The target was an isochorismatase family protein from an unclassified Acinetobacter: MSAPQNKQALIVLDMQNGLFHAPQPPFEAHQLLQNINQLIDYAHLKQIPVFAIRHVGSDHTPLASTSPLTQFIAELNIDHDLDQVLEKTRPNCFFQTNLEQRLKSLNIQELIVCGLKTEFCIDSTCRAAKDLRCN

The starting binder was a nanobody (VHH), numbered sequentially along its chain: QVQLVESGGGLVQPGRSLRLSCAASGYEFSFRVAAWYRQAPGKQRELVASILKNGGSDYADSVKGRFTISRDNGKNTVYLQMNSLKPEDTAVYYCNVYYNDYWGQGTQVTVSS

Here is the predicted structure of the unmutated complex.
Amino acid sequence: MSAPQNKQALIVLDMQNGLFHAPQPPFEAHQLLQNINQLIDYAHLKQIPVFAIRHVGSDHTPLASTSPLTQFIAELNIDHDLDQVLEKTRPNCFFQTNLEQRLKSLNIQELIVCGLKTEFCIDSTCRAAKDLRCN
Amino acid sequence: QVQLVESGGGLVQPGRSLRLSCAASGYEFSFRVAAWYRQAPGKQRELVASILKNGGSDYADSVKGRFTISRDNGKNTVYLQMNSLKPEDTAVYYCNVYYNDYWGQGTQVTVSS
């Protein structure tokens, strides 16, 4: 008999310096950050795996993986030792990343997606993540 | 490298209390979360309580109101105060700071008349 519970993972997209602290910041950036951090805290308390994904570009650009602009913002509640950190080069966070492999190895059946630019990774779980953020 | 050592278990009668300790060494409590799990014979390991670095906590429904998780970041220690113990609480208790990554020997709690 399989366990009936639906294993979840939290995907946190692009909460990085160059996007969050841009000259034209995200709409209601302070509230967005609070909501995302509440989701991360919830995931930690429930032992739901957290995947923090940042967007990077070429090594010779301001979006290099070592650039301060592509690092996660300091106020994000991720744990760099416990949470899974991934880099992506396309809006599709599965393209040429090992995200799908990691999700399968943890038997994840449901994703909660939050962060910046979620419109490019839209699925039905965005509404569930928004409901959790409003908690 | 983290080493976690659980202690404080024992044999107690129903209705009594125990306090479990988990000492972390080789590692500071910079983690955002620590947790207690338990595993009864023939059952899967289950999350009992968890606590964030800032003290926010959560509990399994079966232990709410009876168990209290706490942490002392200065001593790298996490505690589980278990009050009003029931036979159903009999299990090996483990602390953990990683999702399913590493488990120590745990500490046995037996609640029996």

All structures and binding effects described here were computed, and none were measured.

The Ser50Leu swap in CDR2 greatly weakened predicted affinity relative to the starting design, which remained the reference (the best design so far, on which each variant was built). Binder Ser50 had rested against target Leu45 and hydrogen-bonded to its backbone. With leucine, the binder could not be placed reliably on the target. Leucine has no hydroxyl to make that bond, and its bulk probably crowded a close approach.

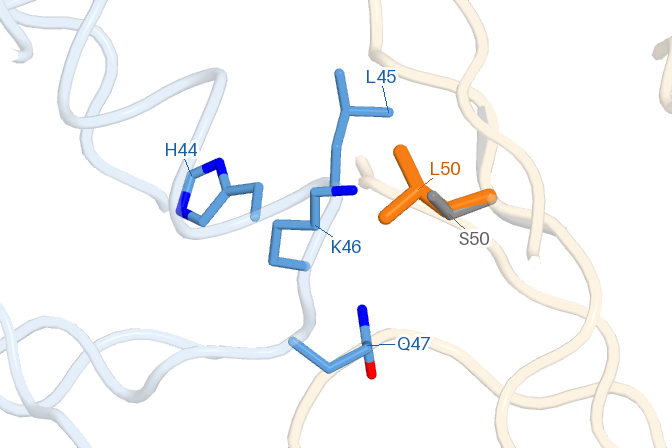
Ser50Leu is laid onto the reference pose, with the old side chain in gray, the new one in orange and target His44, Leu45, Lys46 and Gln47 in blue. In every panel, a dashed line is a polar contact in that particular model; the text counts only contacts that most of the models share.

Computed scoring of a variant combining Tyr27Phe, Arg32Gly, Ser50Gln and Asp58Asn placed it far below the reference. Binder Arg32 had contacted target His44, Asn77 and Asp79, with hydrogen bonds to the latter two. Binder Asp58 had formed a salt bridge with target Lys46 and, like Ser50, touched target Leu45, whereas binder Tyr27 had no consistent partner. The variant had no dependable binding pose. Disturbing several polar contacts at once was a plausible cause, but no single swap could be blamed, and none was kept.

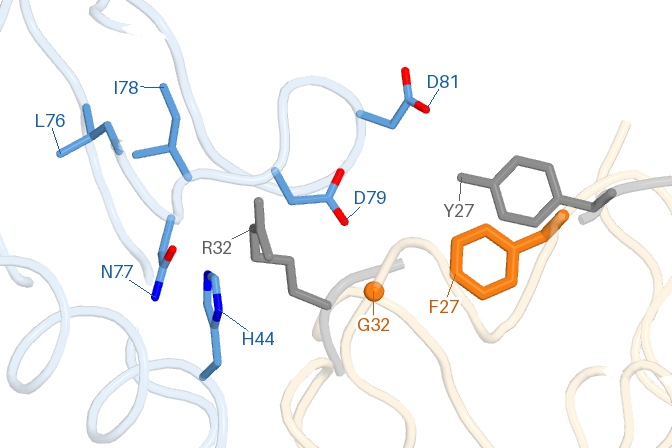
Arg32Gly and Tyr27Phe are laid onto the reference pose near target His44, Asn77, Asp79 and Asp81.

Grafting Ser50Tyr onto the reference sharply loosened its predicted grip on the target, and the swap was dropped. The serine's hydrogen bond to the backbone of target Leu45 gave way to an uncertain placement of the whole binder. Tyrosine also has a hydroxyl, but carries it at the far end of a large ring. Together with the leucine result, this suggested that the position had room for only a short side chain.

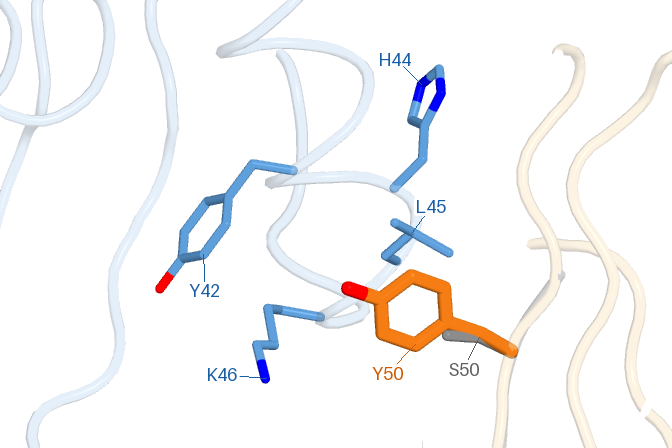
Ser50Tyr is overlaid on the reference pose beside target Tyr42, His44, Leu45 and Lys46.

Carrying Leu52Lys in CDR2, the binder was predicted to interact far more weakly than the reference, so leucine stayed. Binder Leu52 had lain against Asp41 and Leu45, one turn apart on a target helix. Lysine could in principle pair with that aspartate, but no credible complex emerged. The site probably depended on a branched, nonpolar side chain covering the target leucine.

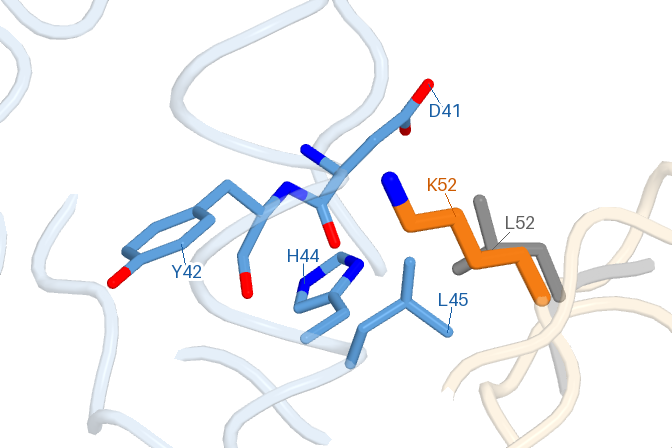
Leu52Lys is overlaid on the reference pose beside target Asp41, Tyr42, His44 and Leu45.

The Leu52Arg swap greatly reduced predicted affinity and was discarded. The leucine's packing against target Asp41 and Leu45 was again replaced by no well-defined binding mode. With two long, positive side chains faring alike, any attraction to the aspartate appeared too small to repay the loss of hydrophobic contact and the cost of burying a charge.

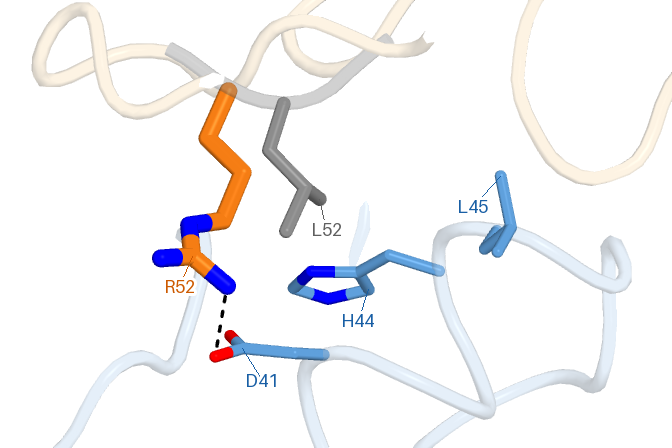
Leu52Arg is shown with target Asp41, His44 and Leu45.

Scoring of the CDR1 swap Val33Tyr placed its predicted binding below that of the reference, which was retained. Binder Val33 had sat against target His44, while the tyrosine variant could not be positioned with confidence. An aromatic ring can stack on histidine, but here it may have been a poor fit for the space that valine occupied.

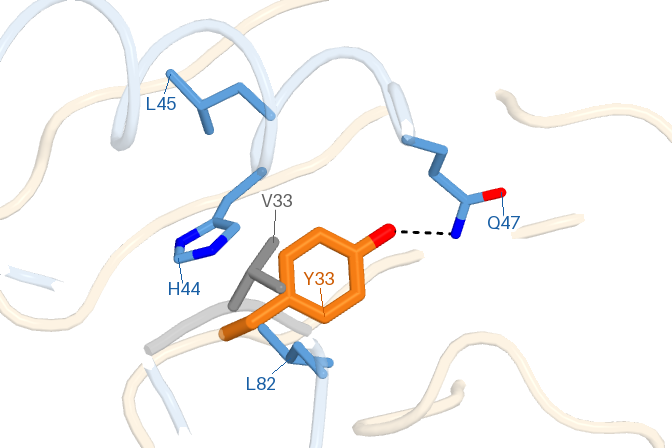
Val33Tyr is shown with target His44, Leu45, Gln47 and Leu82.

Grafting Tyr99Met onto CDR3 improved the modelled grip on the target, and this variant became the reference. Binder Tyr99 had contacted target Gln47 and Pro49, whereas methionine kept Pro49 and reached target Leu106. The pose shifted, bringing binder Tyr98 against target His44 and Gln47 and into a hydrogen bond with the backbone of target Ile48. The backbone of binder Arg32 lost its hydrogen bond to target Asp79. A flexible, nonpolar side chain may have let CDR3 settle against this target loop more easily than a rigid ring did.

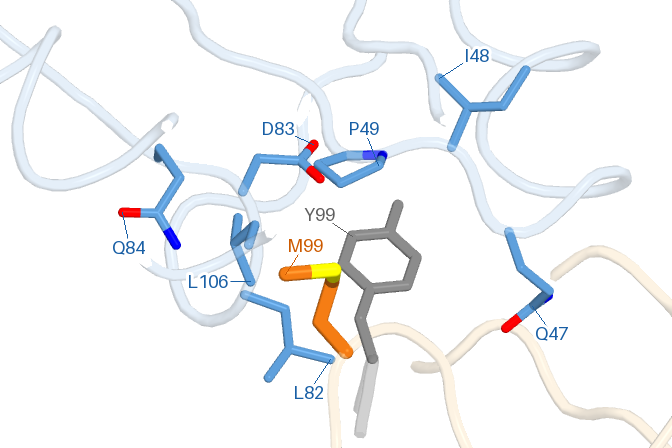
Tyr99Met is shown with target residues including Gln47, Ile48, Pro49, Leu82 and Leu106.

With Glu28Asp in CDR1, the binder formed a weaker predicted interaction than the reference, and the variant was set aside. The swap kept the negative charge and shortened the side chain by one carbon. Neither residue made a lasting contact with the target, so the contacts did not explain the loss.

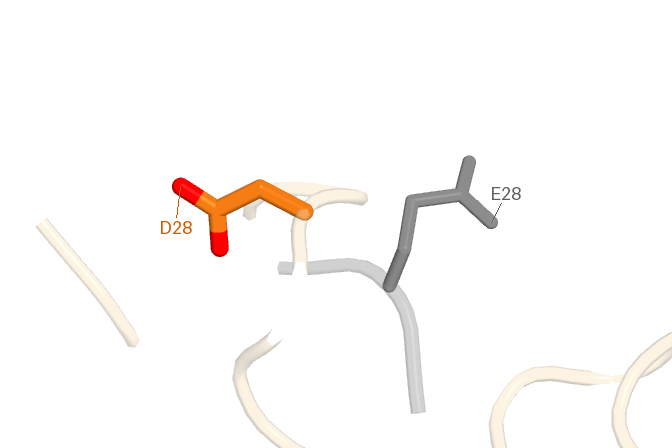
Glu28Asp is shown with no target residue close enough to be drawn.

The combination of Glu28Asp, Phe29Lys, Arg32Lys and Asp58Tyr improved predicted affinity, and all four swaps entered the reference. Binder Phe29 had lacked a regular partner, but Lys29 formed a salt bridge with target Asp81. Binder Arg32 had by then rested on target Leu82; Lys32 kept that contact, added target His44 and Asp79, and hydrogen-bonded to both the backbone and side chain of target Asn77. Binder Tyr58 gave up the aspartate's salt bridge to target Lys46 and lay against both that lysine and target Leu45.

The pose shifted again. Binder Tyr27 gained a hydrogen bond to target Asp81 and binder Met99 met target Gln47 and Ile48, while binder Tyr98 lost its contacts with target His44, Gln47 and Ile48. The two lysines plausibly suited the acidic target loop, although this variant alone could not assign credit to any one swap.

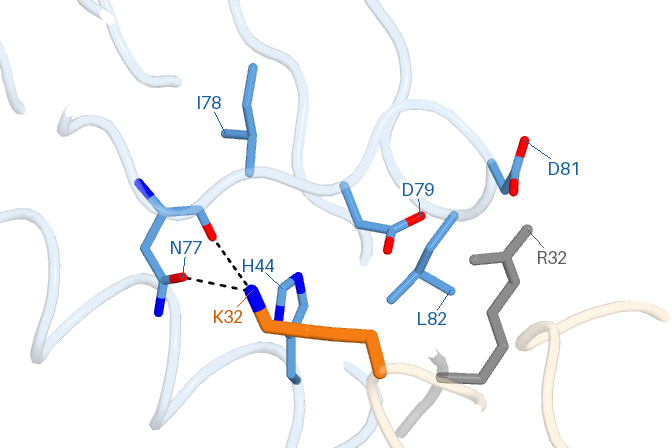
Arg32Lys is shown with target His44, Asn77, Ile78, Asp79, Asp81 and Leu82.

Computed scoring placed Val33Ser below the reference, and valine was kept. In place of valine's packing against target His44, serine hydrogen-bonded to that residue's backbone and to target Gln47. Binder Leu52 and Tyr98 also gained packing, but hydrogen bonds were lost from binder Tyr27 to target Asp81, from binder Lys32 to the target Asn77 backbone, and from binder Tyr37 to target Gln47. The new polar contacts apparently did not make up for these losses and the missing nonpolar surface.

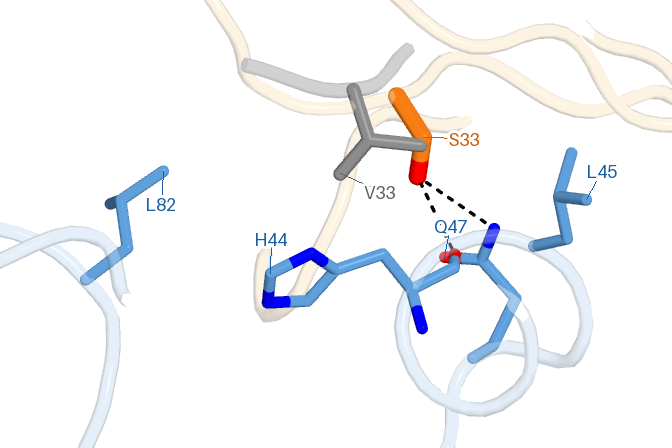
Val33Ser is shown with target His44, Leu45, Gln47 and Leu82.

Introducing Val33Ile into the reference severely loosened its predicted grip, and the swap was rejected. Whereas valine had nestled against target His44, isoleucine left the binder without a trustworthy pose. Isoleucine keeps valine's branching and adds just one carbon, so the result pointed to a very tight space.

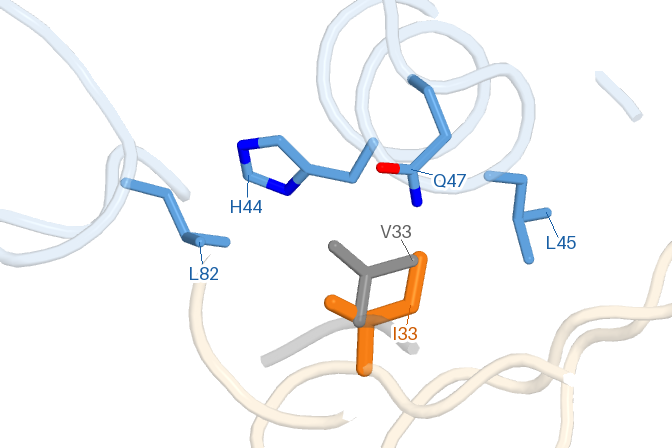
Val33Ile is drawn beside target His44, Leu45, Gln47 and Leu82.

Carrying Val33Met, the binder had a far weaker computed interaction than the reference, which stayed in place. No reliable complex was obtained to compare with valine's contact on target His44. Methionine is nonpolar and can bend around obstacles, but that flexibility seemingly did not compensate for its length.

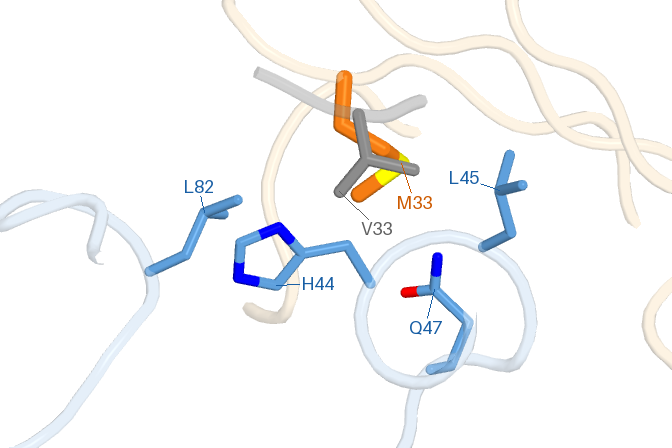
Val33Met is drawn beside target His44, Leu45, Gln47 and Leu82.

The Lys29Ala swap weakened predicted affinity and was not carried forward. Alanine made no persistent target contact, so the salt bridge to target Asp81 disappeared, as did the hydrogen bond from binder Tyr27 to the same aspartate. New packing of binder Val33 and Tyr98 against target Leu82 did not offset this. By isolating one position from the earlier combination, the variant supported a contribution from Lys29 itself, most likely through charge pairing.

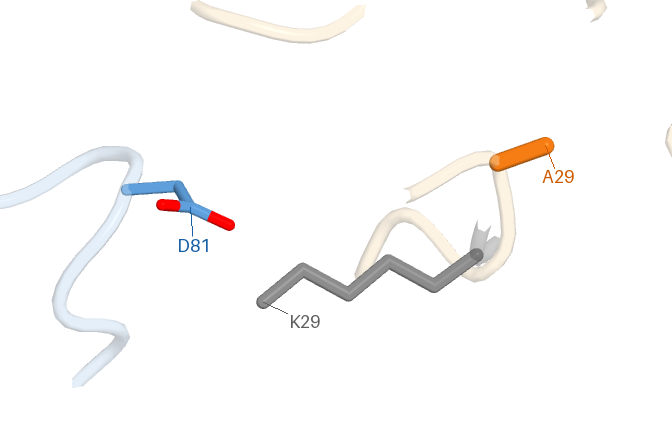
Lys29Ala is shown with target Asp81.

Scoring of Val33Leu put its predicted binding far below that of the reference, and valine again stayed. Leucine retained the contact with target His44 and added target Leu45 and Leu82, while binder Met99 lost target Ile48. Touching more of the target therefore did not mean fitting it better. Since serine and all the larger replacements fared worse, the site probably called for valine's particular compact, nonpolar shape.

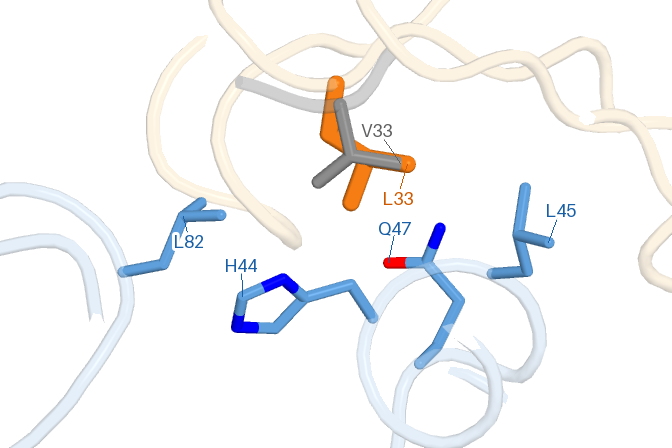
Val33Leu is shown with target His44, Leu45, Gln47 and Leu82.

Grafting Tyr98Leu onto CDR3 tightened the predicted grip, and the variant became the reference. Binder Tyr98 had leaned on target Asp81, whereas leucine only grazed target Asp81 and Leu82. The contacts did not readily explain the gain. One possibility was that removing a bulky ring eased crowding around the aspartate, which binder Tyr27 and Lys29 also engaged.

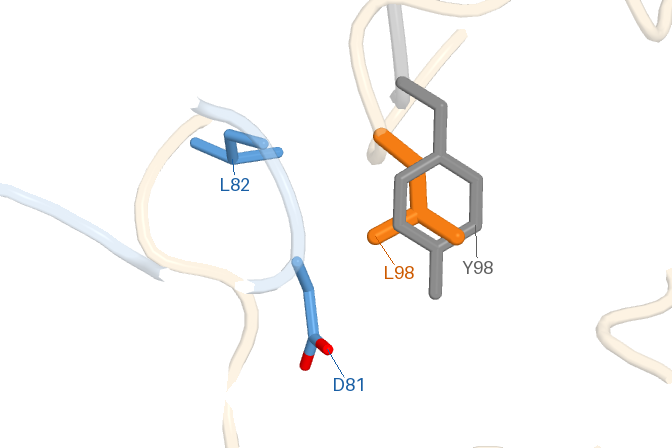
Tyr98Leu is shown with target Asp81 and Leu82.

With Ala35Leu in CDR1, the modelled interaction was much weaker than that of the reference, so alanine was retained. Binder Ala35 had fitted against target Gln47, but leucine made only glancing contact with target His44 and Leu45. Binder Leu47 also lost target Gln47, and binder Met99 lost target His44. The larger side chain may have acted as a wedge that held its neighbours off the target.

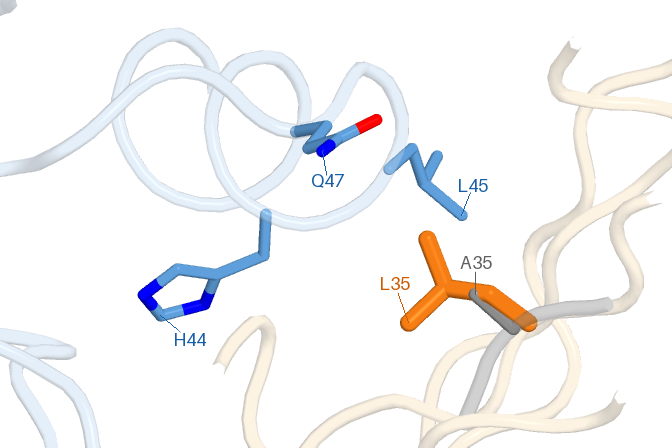
Ala35Leu is shown with target His44, Leu45 and Gln47.

The Val97Ile swap in CDR3 left predicted affinity about the same, and the reference was unchanged. Binder Val97 had only brushed target Leu82, and isoleucine had no stable target contact. Binder Met99 gained target Pro49 but lost target His44, and binder Ala35 lost target Gln47. This was consistent with a peripheral position whose indirect effects roughly cancelled.

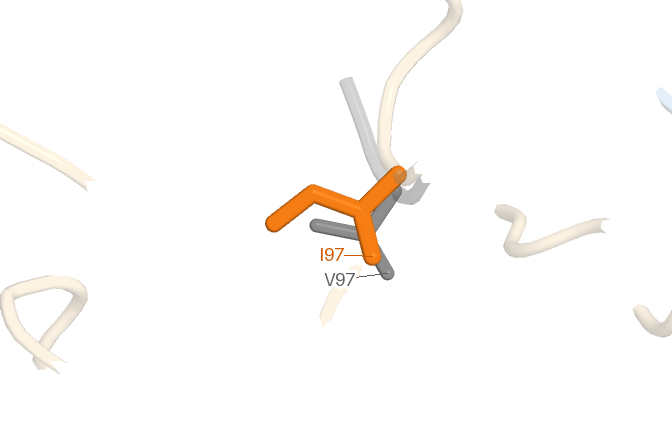
Val97Ile is shown with no target residue near enough to be drawn.

The best design overall carried Glu28Asp, Phe29Lys, Arg32Lys, Asp58Tyr, Tyr98Leu and Tyr99Met. It was predicted to bind far better than the starting nanobody, and its interface was modelled with confidence.

Its sequence was: QVQLVESGGGLVQPGRSLRLSCAASGYDKSFKVAAWYRQAPGKQRELVASILKNGGSYYADSVKGRFTISRDNGKNTVYLQMNSLKPEDTAVYYCNVLMNDYWGQGTQVTVSS

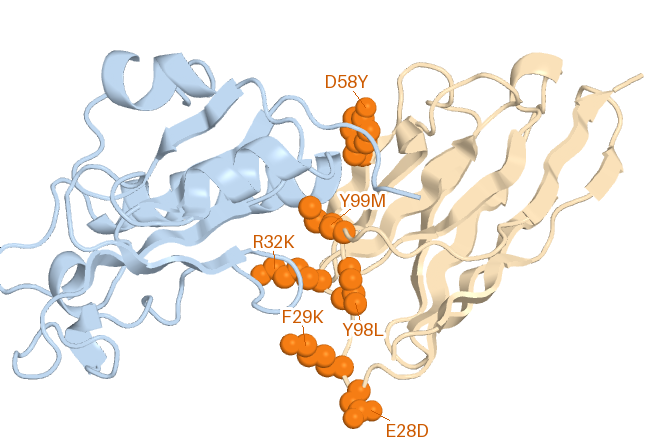
The whole final complex is shown with the target in pale blue, the binder in pale orange and the side chains that differ from the start as orange spheres.

Taken together, the predictions favored a binder that fitted closely around the target helix from Asp41 to Lys46 and the adjoining Gln47. On the binder, this meant valine at 33 against target His44, alanine at 35 against target Gln47, serine at 50 bonding to the target Leu45 backbone, and nonpolar leucine at 52 over target Asp41 and Leu45. Binder Tyr58 covered target Leu45 and Lys46, though its effect was never isolated. The binder's framework added contacts that were never varied: Tyr37 and Leu47 met target Gln47, while binder Arg45 and Trp103 met the target's N-terminal residues.

Opposite the acidic target loop from Asn77 to Leu82, the predictions favored positive and hydrogen-bonding side chains in CDR1. Binder Lys29 and Tyr27 shared target Asp81, and binder Lys32 bonded to target Asn77, with only Lys29 supported by a single swap. In CDR3, nonpolar aliphatic side chains were preferred to tyrosine: leucine at 98, and methionine at 99 lying against target His44, Gln47, Ile48 and Leu82. The changes to avoid, on these predictions, were added bulk at binder positions 33, 35 and 50, serine at 33, a long positive side chain at 52, and removal of the lysine at 29.